Designing an antibody Fv against a CRM domain-containing protein

The target, a CRM domain-containing protein from Betaproteobacteria: MMLNNKQIKALKAEAHHLKTTVSIGSKGITNQVISEITNTINFHELIKIQIQSDTKEDRLKIAKEICQATESEFVQLIGKQAVIFKRKDEESKFSI

The starting antibody Fv: VH: DVQLQESGPSLVKPSQTLSLTCSVTGDSVSRRTWSWIRKFPGNRLEYMGYVDYSGSTYYNPSLKSRISITRDTSKNQYYLDLNSVTTEDTATYYCANSNLNYWGQGTLVTVSA VL: DIVLTQSPATLSVTPGNSVSLSCRASQSVEVWLHWYQQKSHESPRLLIKYIDVLMSGIPSRFSGSGSGTDFTLSINSVETEDFGMYFCQQGADDPPTFGGGTKLEIK

In silico complex, binder last:
């Protein structure tokens, strides 16, 4: 699911208040990390993750790979923090 | 798993309303955002608009007040109405999901006298 | 509206050779740049989202690169099934817009 511009702006506004829920260290994307992110995003829908990588290009690549693996959508990357979104089919907290 | 199918007339006269139906299977019209896109002769694609899960709509300003997108959740269908058509509205019309990765097969609509 | 300009309009290639297709945006689209393939009498097929993320089922000979306003779709060792139209699409600003397309054809 790709987000349109209205959806992206709304999610960025909501994400402003989020605290980091999952961190990705030097080992990168592992099956355990993907499972943790999947459980967390299925519950919260909009989450902030921290990516410990030296360059913005690497952090963006990692964020996109996570989105592909968890079937979630990229919202933003600011510094080492990435925001990703996956809307529930039922009882979503988001009107998007 | 999601399938979309356009239906409607292939020929419409100028000044009339072009009306198309998109039938959706494998997902619920009431739970997603659904789009209409058209492709003109010469391969130019234009995003026309969407209807979201709440029934709210977005329309491309290029179509102004000529466009209406509606839905019937009991039939699992959504619709395109384009008013006051001209020959410049001749195009292949596609329905698609919100992230544009599931498309109908497309239906050619010709506007001519 | 954000204008996407694709070049070349037509690209002739012998199967087995590699090609690059260009898409330039009139203003930054950040990561919200996607690539579609459309073969004759078929609907568009999403190949790559977010500049460089390959969709499931798309062969690894396809790749995307670029940033901001300049983007490239690369096809390494073109196969006969790859001939057709290629479109870029931006979702950064409303309305979403498409490039004019590049036709990839056999030389």
């Amino acid at each position: 699911m790709m987000l349109n511009n209205k959806q992206i702006k709304a999610l960025k506004a909501e994400a402003h208040h989020l605290k980091t829920t999952v961190s990705i260290g030097s080992k990168g994307i592992t099956n355990q990390v993907i499972s943790e992110i999947t459980n967390t995003i299925n519950f919260h829908e909009l989450i902030k993750i921290q990516i410990q990588s030296d360059t913005k290009e690497d952090r963006l690549k990692i964020a996109k790979e996570i989105c592909q693996a968890t079937e979630s959508e990229f919202v933003q990357l600011i510094g080492k923090q990435a925001v990703i979104f996956k809307r529930k089919d039922e009882e979503s907290k988001f009107s998007i | 798993d999601v399938q979309l199918q356009e239906s409607g007339p292939s020929l419409v006269k100028p000044s009339q309303t072009l009306s198309l139906t998109c039938s959706v299977t494998g997902d619920s019209v009431s739970r997603r955002t659904w789009s209409w896109i058209r492709k003109f002769p010469g391969n130019r694609l234009e995003y026309m608009g969407y209807v979201d899960y709440s029934g709210s709509t977005y329309y491309n300003p290029s179509l102004k007040s000529r466009i209406s997108i509606t839905r019937d959740t009991s039939k699992n269908q959504y619709y395109l109405d384009l008013n006051s058509v001209t020959t410049e509205d001749t195009a292949t019309y596609y329905c698609a999901n919100s992230n544009l990765n599931y498309w109908g097969q497309g239906t050619l609509v010709t506007v001519s006298a | 509206d954000i204008v996407l300009t694709q070049s070349p309009a037509t690209l002739s290639v012998t199967p087995g050779n590699s090609v690059s297709l260009s898409c330039r945006a009139s203003q930054s689209v950040e990561v919200w740049l996607h690539w579609y393939q459309q073969k004759s009498h078929e609907s568009p097929r999403l190949l790559i989202k977010y500049i460089d993320v390959l969709m499931s089922g798309i062969p690894s000979r396809f790749s995307g690169s670029g940033s901001g306003t300049d983007f490239t779709l690369s096809i390494n060792s073109v196969e006969t099934e790859d001939f057709g139209m290629y479109f870029c699409q931006q979702g950064a600003d409303d309305p979403p817009t498409f490039g004019g397309g590049t036709k990839l054809e056999i030389k």

The site takes in the target's N-terminal segment (Met1 to Ile8), a helix bearing Leu60, Lys64 and Gln68, a strand from Glu73 to Val75, and the C-terminal tail. At the start, the antibody's heavy chain (HC) reaches both ends of the target, while its light chain (LC) covers the helix and strand and also touches Met2 and Ile8. Antibody residues are labelled HC or LC and numbered sequentially along each chain; unlabelled residues are the target's.

All structures and binding outcomes here come from computer prediction, not from measurement. Each round mutates the best design so far, called the reference, and is compared with it.

1. How should the HC N99A variant, in CDR-H3, be ranked against the reference in predicted binding? Result: Above the reference. HC Asn99 lies against Met1 and Met2, and alanine keeps both contacts. A small nonpolar side chain probably suits these methionines better than an amide, which is costly to bury without a hydrogen-bond partner. The mutation is carried forward.

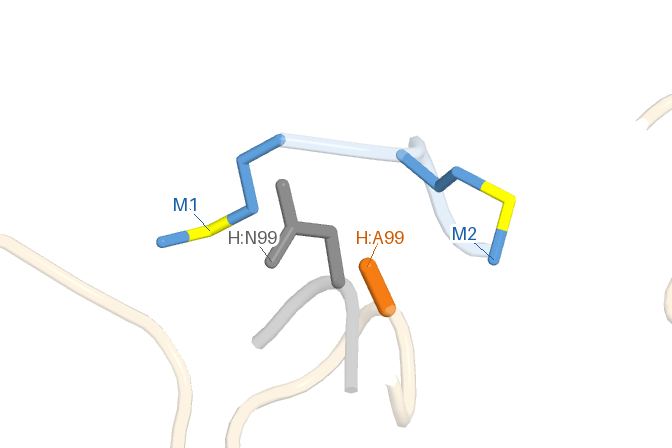
HC N99A beside Met1 and Met2, with the old side chain in gray, the new one in orange and the target's residues in blue. Only one of the repeated predictions is pictured each time, with dashes for its possible hydrogen bonds; a bond that most other predictions lack is treated as absent in the text.

2. Is the HC S98F variant, also in CDR-H3, predicted to be affinity-enhancing, affinity-reducing or neutral? Result: Strongly affinity-reducing. HC Ser98 only grazes Asn4 and Gln7, and with phenylalanine the complex has no reliable predicted arrangement. The likely inference is that a large ring does not fit beside these polar residues. Serine stays.

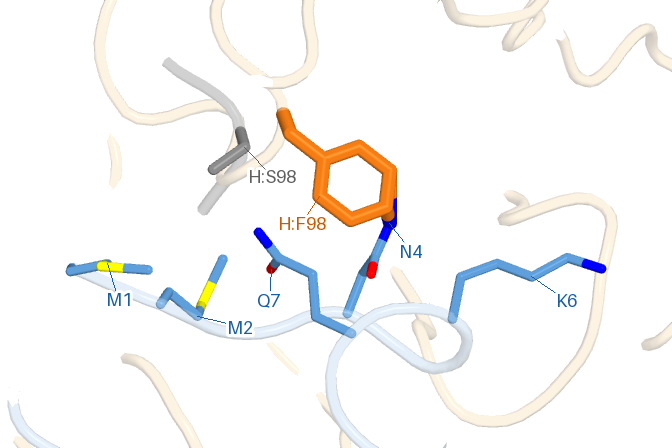
HC S98F with Met1, Met2, Asn4, Lys6 and Gln7.

3. Do HC A99N and LC L54R, in CDR-H3 and CDR-L2, together make a better predicted binder? Result: No, a worse one. HC Asn99 meets the same methionines as alanine does. LC Arg54 keeps the hydrogen bond to Gln68 that leucine makes through its backbone. Undoing round 1 could account for the loss, so the arginine's own effect is unclear. Neither mutation is kept.

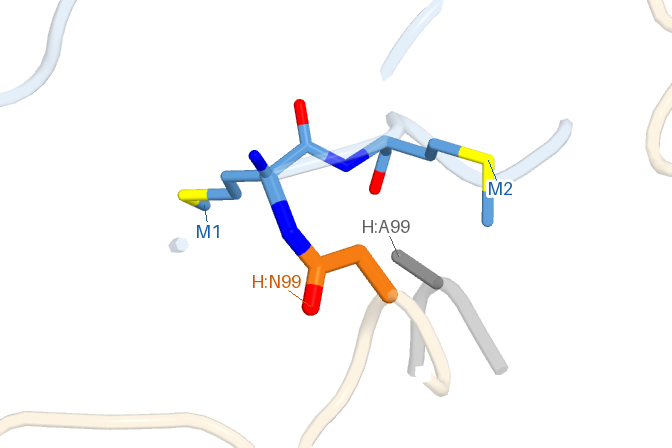
HC A99N with Met1 and Met2.

4. Does LC A92S, in CDR-L3, tend to improve or spoil modelled binding? Result: It seems to do neither. Alanine and serine alike just brush Asn5, and the added hydroxyl finds no partner on the target. This peripheral position appears to accept either small residue. The reference is unchanged.

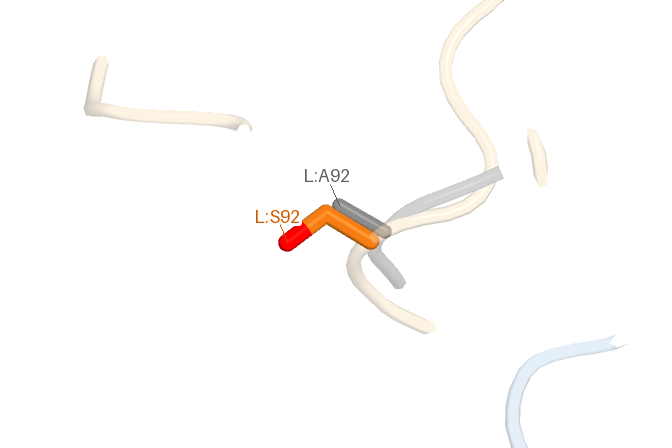
LC A92S, with no target residue near enough to be drawn.

5. Does LC K49G, in the framework just before CDR-L2, make this a weaker predicted binder? Result: Yes, a far weaker one. LC Lys49 rests against Met2 and forms a salt bridge with Glu73, using both its hydrocarbon stem and its charged tip. Glycine offers neither and also loosens the backbone, which may explain why the variant cannot be placed on the target with confidence. Lysine stays.

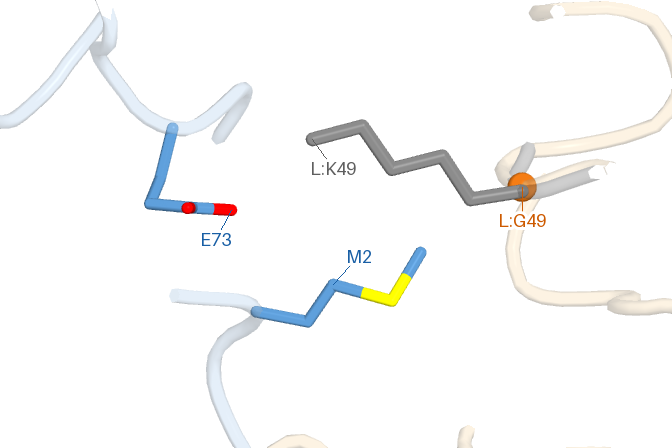
LC K49G with Met2 and Glu73.

6. Is predicted binding impaired by HC N101D, in CDR-H3? Result: Not at all; it is greatly enhanced. HC Asn101 has no consistent contact with the target, whereas aspartate sits against Met2 and hydrogen-bonds to its backbone. Nearby, HC Asn97 and HC Tyr102 gain contact with Met1, and HC Ala99 with Leu3. A carboxylate is a good acceptor for a backbone NH, and it plausibly pins the target's N-terminus where the rest of the loop can close around it. This variant becomes the reference.

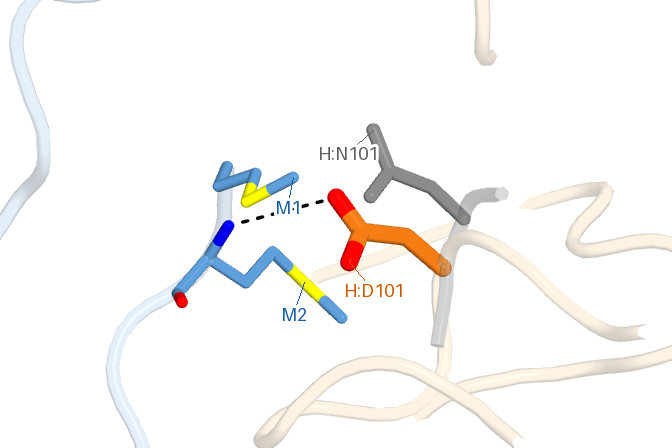
HC N101D with Met1 and Met2.

7. Where does the HC R31K variant, in CDR-H1, rank in predicted binding? Result: About level with the reference. In the starting design HC Arg31 forms a salt bridge with Glu90 and a hydrogen bond to the Asp89 backbone, but by now it only skims Arg87 and Asp89. Lysine skims Arg87 alone, and HC Asn97 loses contact with Met1. Exchanging one positive residue for another seems to matter little at so loose a contact. Arginine is retained.

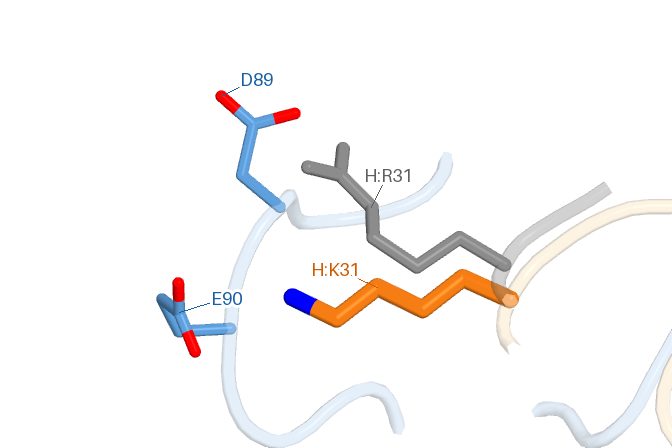
HC R31K with Asp89 and Glu90.

8. Should the CDR-L3 pair LC G91L and LC D93Y be classed as enhancing, reducing or neutral for predicted affinity? Result: Affinity-reducing. Both original residues lie at the fringe of Asn5. Leucine extends toward Met2 and Leu3 as well, but touches them only lightly, and tyrosine gains nothing. The added bulk brings no firm packing, while a flexible glycine and a negative charge are lost. The two effects cannot be separated, and both mutations are dropped.

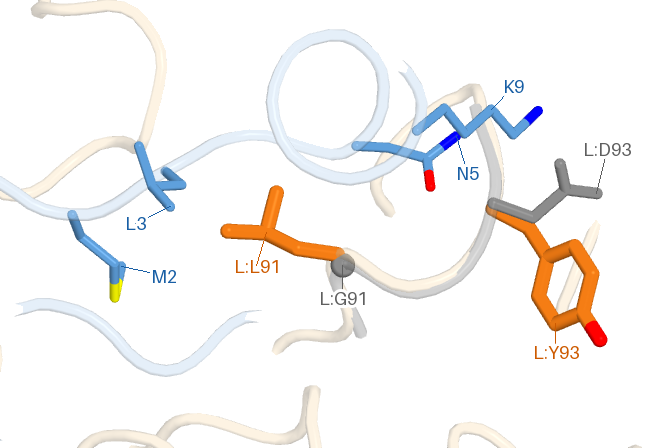
LC G91L and LC D93Y with Met2, Leu3, Asn5 and Lys9.

9. Does HC Y102S, at the end of CDR-H3, make this a better binder in the prediction? Result: No, a worse one. The HC Tyr102 ring lies against Met1, and serine makes no lasting contact. HC Asn97 also loses its packing against Met1, and HC Asp101 its packing against Met2. Aromatic rings are good partners for methionine, and this one appears to help seat the N-terminus against its neighbours too. Tyrosine stays.

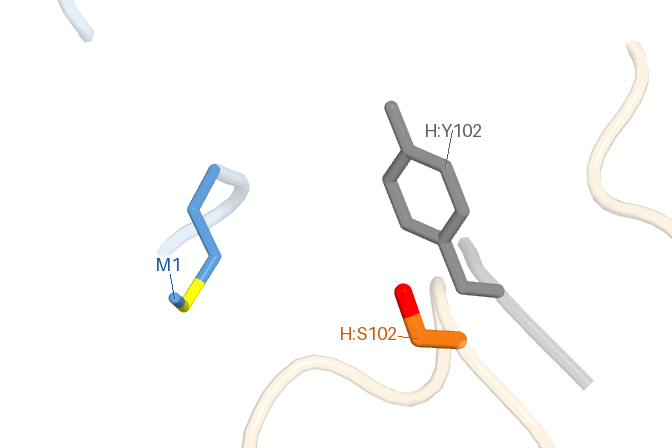
HC Y102S with Met1.

10. Is LC Y50K, in CDR-L2, expected to improve or spoil binding? Result: It is expected to spoil it badly. LC Tyr50 touches Met2, hydrogen-bonds to Glu73 and makes a backbone hydrogen bond with Lys64, linking three parts of the site. With lysine, no dependable binding geometry emerges. Although lysine could in principle pair with Glu73, it lacks the ring's shape and adds positive charge near LC Lys49 and the target's Lys64, either of which may be the trouble. The mutation is discarded.

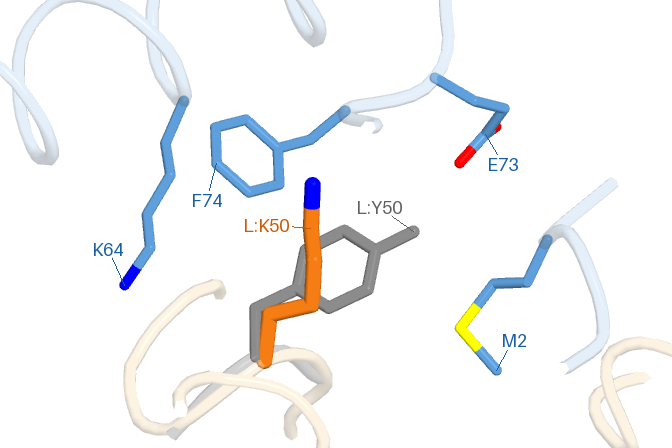
LC Y50K, laid onto the earlier design's pose, with Met2, Lys64, Glu73 and Phe74.

11. Does LC D52W, also in CDR-L2, weaken predicted binding? Result: Yes, severely. LC Asp52 forms a salt bridge with Lys64 on the helix, and the tryptophan variant has no well-defined position on the target. Losing the charge pair, crowding the helix with a large ring, or both could be responsible. Aspartate stays.

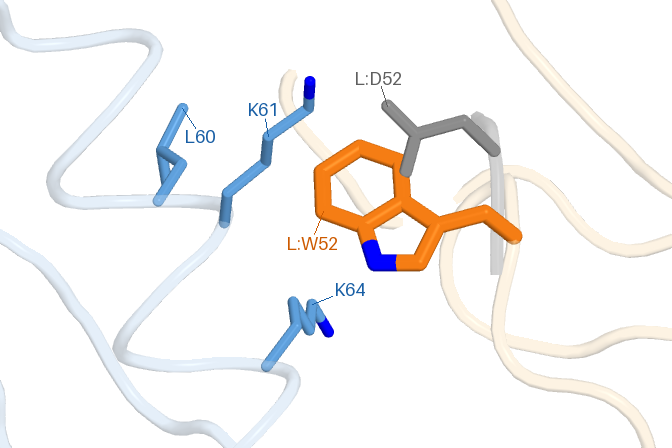
LC D52W with Leu60, Lys61 and Lys64.

12. Is modelled binding impaired by HC R32Q in CDR-H1 together with HC Y53I in CDR-H2? Result: No, it is enhanced. HC Gln32 lies against Met1, as the arginine does in the reference. HC Ile53 gives up the tyrosine's hydrogen bond to the Ser95 backbone but still contacts Ser95 and Ile96, the latter a natural partner for a branched hydrocarbon. Elsewhere, HC Trp34 gains contact with Met1 and HC Ser98 hydrogen-bonds to Asn4. The heavy chain may be settling more closely on the N-terminal segment, though this round cannot credit either mutation alone. Both are carried forward.

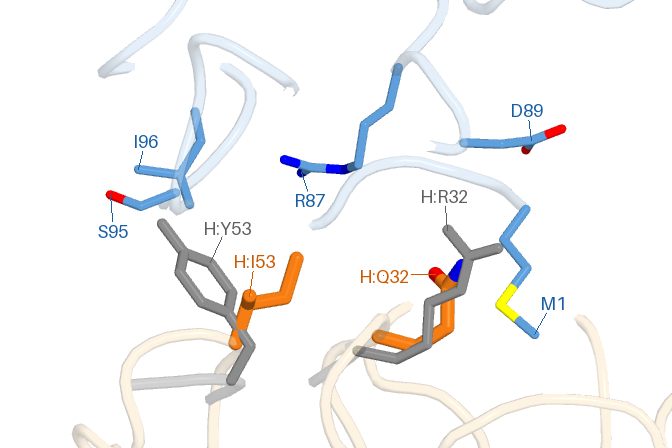
HC Y53I and HC R32Q with Met1, Arg87, Asp89, Ser95 and Ile96.

13. How does the LC D93H variant, in CDR-L3, rank in predicted binding? Result: Below the reference. Histidine, like aspartate, hardly reaches Asn5. LC Asp94 gains a hydrogen bond to Asn5, but HC Val2 and HC Trp34 lose Met1, and HC Ser98 loses its bond to Asn4. This suggests a small, unfavorable shift of the N-terminal segment. Round 8 also replaces this aspartate with a ring and fares worse, so its charge or compactness may matter. Aspartate is retained.

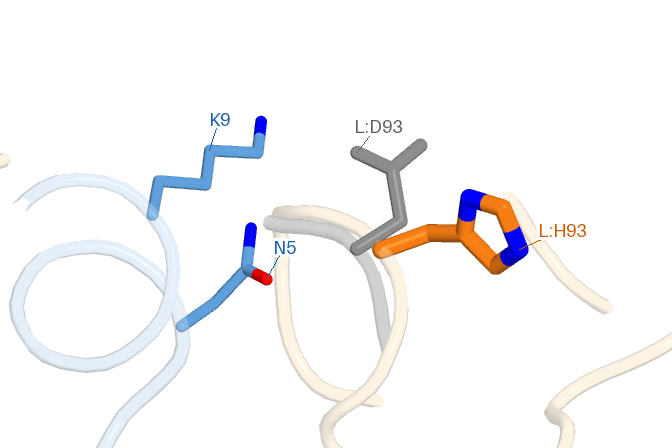
LC D93H with Asn5 and Lys9.

14. Are HC Y50Q in CDR-H2 and LC V53N in CDR-L2 jointly predicted to be affinity-enhancing, affinity-reducing or neutral? Result: Strongly affinity-reducing. HC Tyr50 leans on Lys6, whereas glutamine hydrogen-bonds to Asn4. LC Val53 covers Lys64 and Gln68, whereas asparagine keeps only Lys64. Lys6 gains contact with HC Tyr58 and switches its salt bridge from HC Asp52 to LC Asp94, while HC Val2 and HC Trp34 lose Met1. The new contacts apparently fail to repay the lost packing, but the blame cannot be divided between the mutations. Neither is kept.

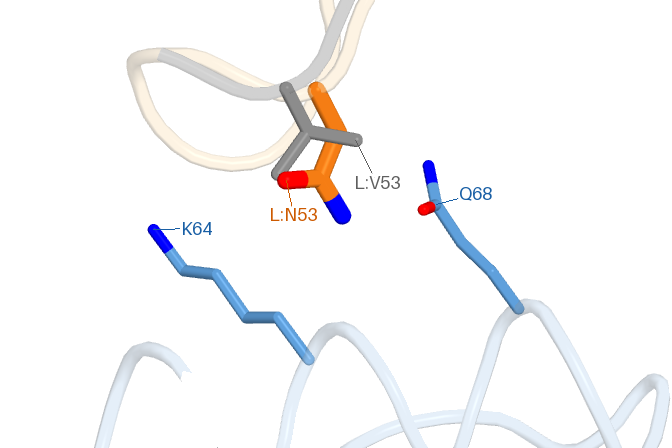
LC V53N with Lys64 and Gln68.

15. Does HC T33P, in CDR-H1, make a better predicted binder? Result: Yes, it does. Threonine and proline both make only glancing contact with Asn4 and Gln7, so the contacts do not explain the gain. Proline may stiffen the loop between HC Gln32 and HC Trp34, both of which touch Met1. This variant becomes the reference.

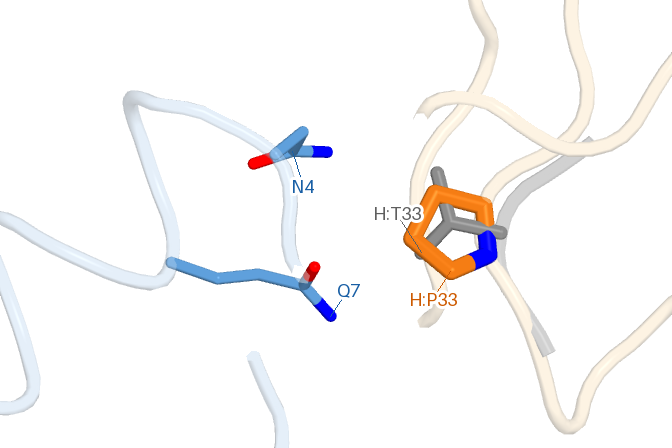
HC T33P with Asn4 and Gln7.

16. Does HC Q32R, in CDR-H1, tend to improve or spoil predicted binding? Result: It seems to do neither. Arginine keeps the glutamine's contact with Met1 and adds a salt bridge to Asp89, whose benefit may be offset by the cost of shedding water and fixing a long side chain. Since the two residues perform alike here, HC Y53I is the likelier source of the gain in round 12, although HC Pro33 now alters the setting. Glutamine stays.

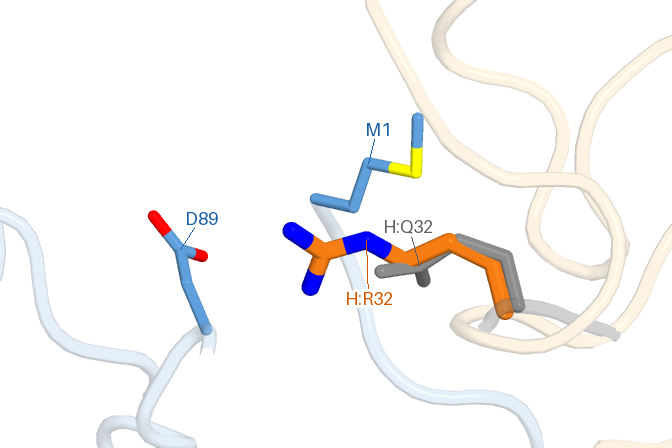
HC Q32R with Met1 and Asp89.

The best design overall is the one from round 15, carrying HC R32Q, T33P, Y53I, N99A and N101D with an unchanged light chain. It is predicted to bind far better than the starting design, and its interface is modelled with confidence.

Its sequence: VH: DVQLQESGPSLVKPSQTLSLTCSVTGDSVSRQPWSWIRKFPGNRLEYMGYVDISGSTYYNPSLKSRISITRDTSKNQYYLDLNSVTTEDTATYYCANSALDYWGQGTLVTVSA VL: DIVLTQSPATLSVTPGNSVSLSCRASQSVEVWLHWYQQKSHESPRLLIKYIDVLMSGIPSRFSGSGSGTDFTLSINSVETEDFGMYFCQQGADDPPTFGGGTKLEIK

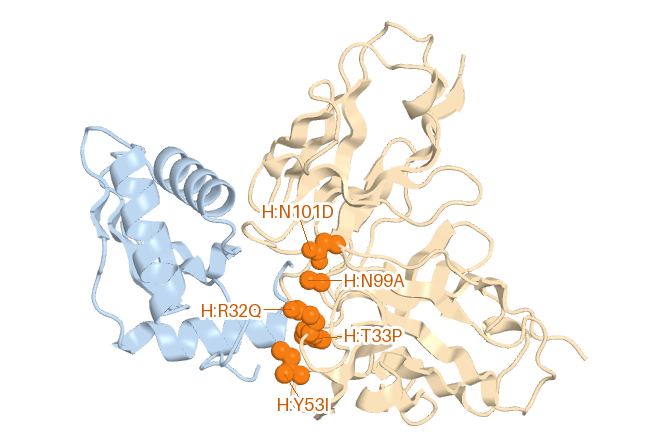
The whole final complex, with the target in pale blue, the antibody in pale orange and the side chains that differ from the start as orange spheres.

Against this target, the predictions favor a close grip on the N-terminus. Aspartate at HC 101 bonds to the Met2 backbone and gives the largest predicted gain. An aromatic ring at HC 102 covers Met1 alongside HC Val2, HC Trp34 and HC Asn97, while a small nonpolar residue at HC 99 fits against Met2 and Leu3. Serine at HC 98 suits Asn4, and proline is preferred to threonine at HC 33.

On the helix and strand, the predictions favor lysine at LC 49 and tyrosine at LC 50 for Glu73, and aspartate at LC 52 for Lys64. Nonpolar contacts complete the interface: LC Val53 on the helix, HC Ile53 on the tail, and LC Val31 and LC Trp32 on Phe74, the last two untested by mutation.

The modelled outcomes argue against a bulky ring at HC 98 or LC 52, against rings in place of LC Asp93, and against giving up the side chains that hold Met1, Glu73 or Lys64. HC 31, HC 32 and LC 92 tolerate the exchanges tried, and an extra salt bridge or hydrogen bond does not by itself ensure better predicted binding.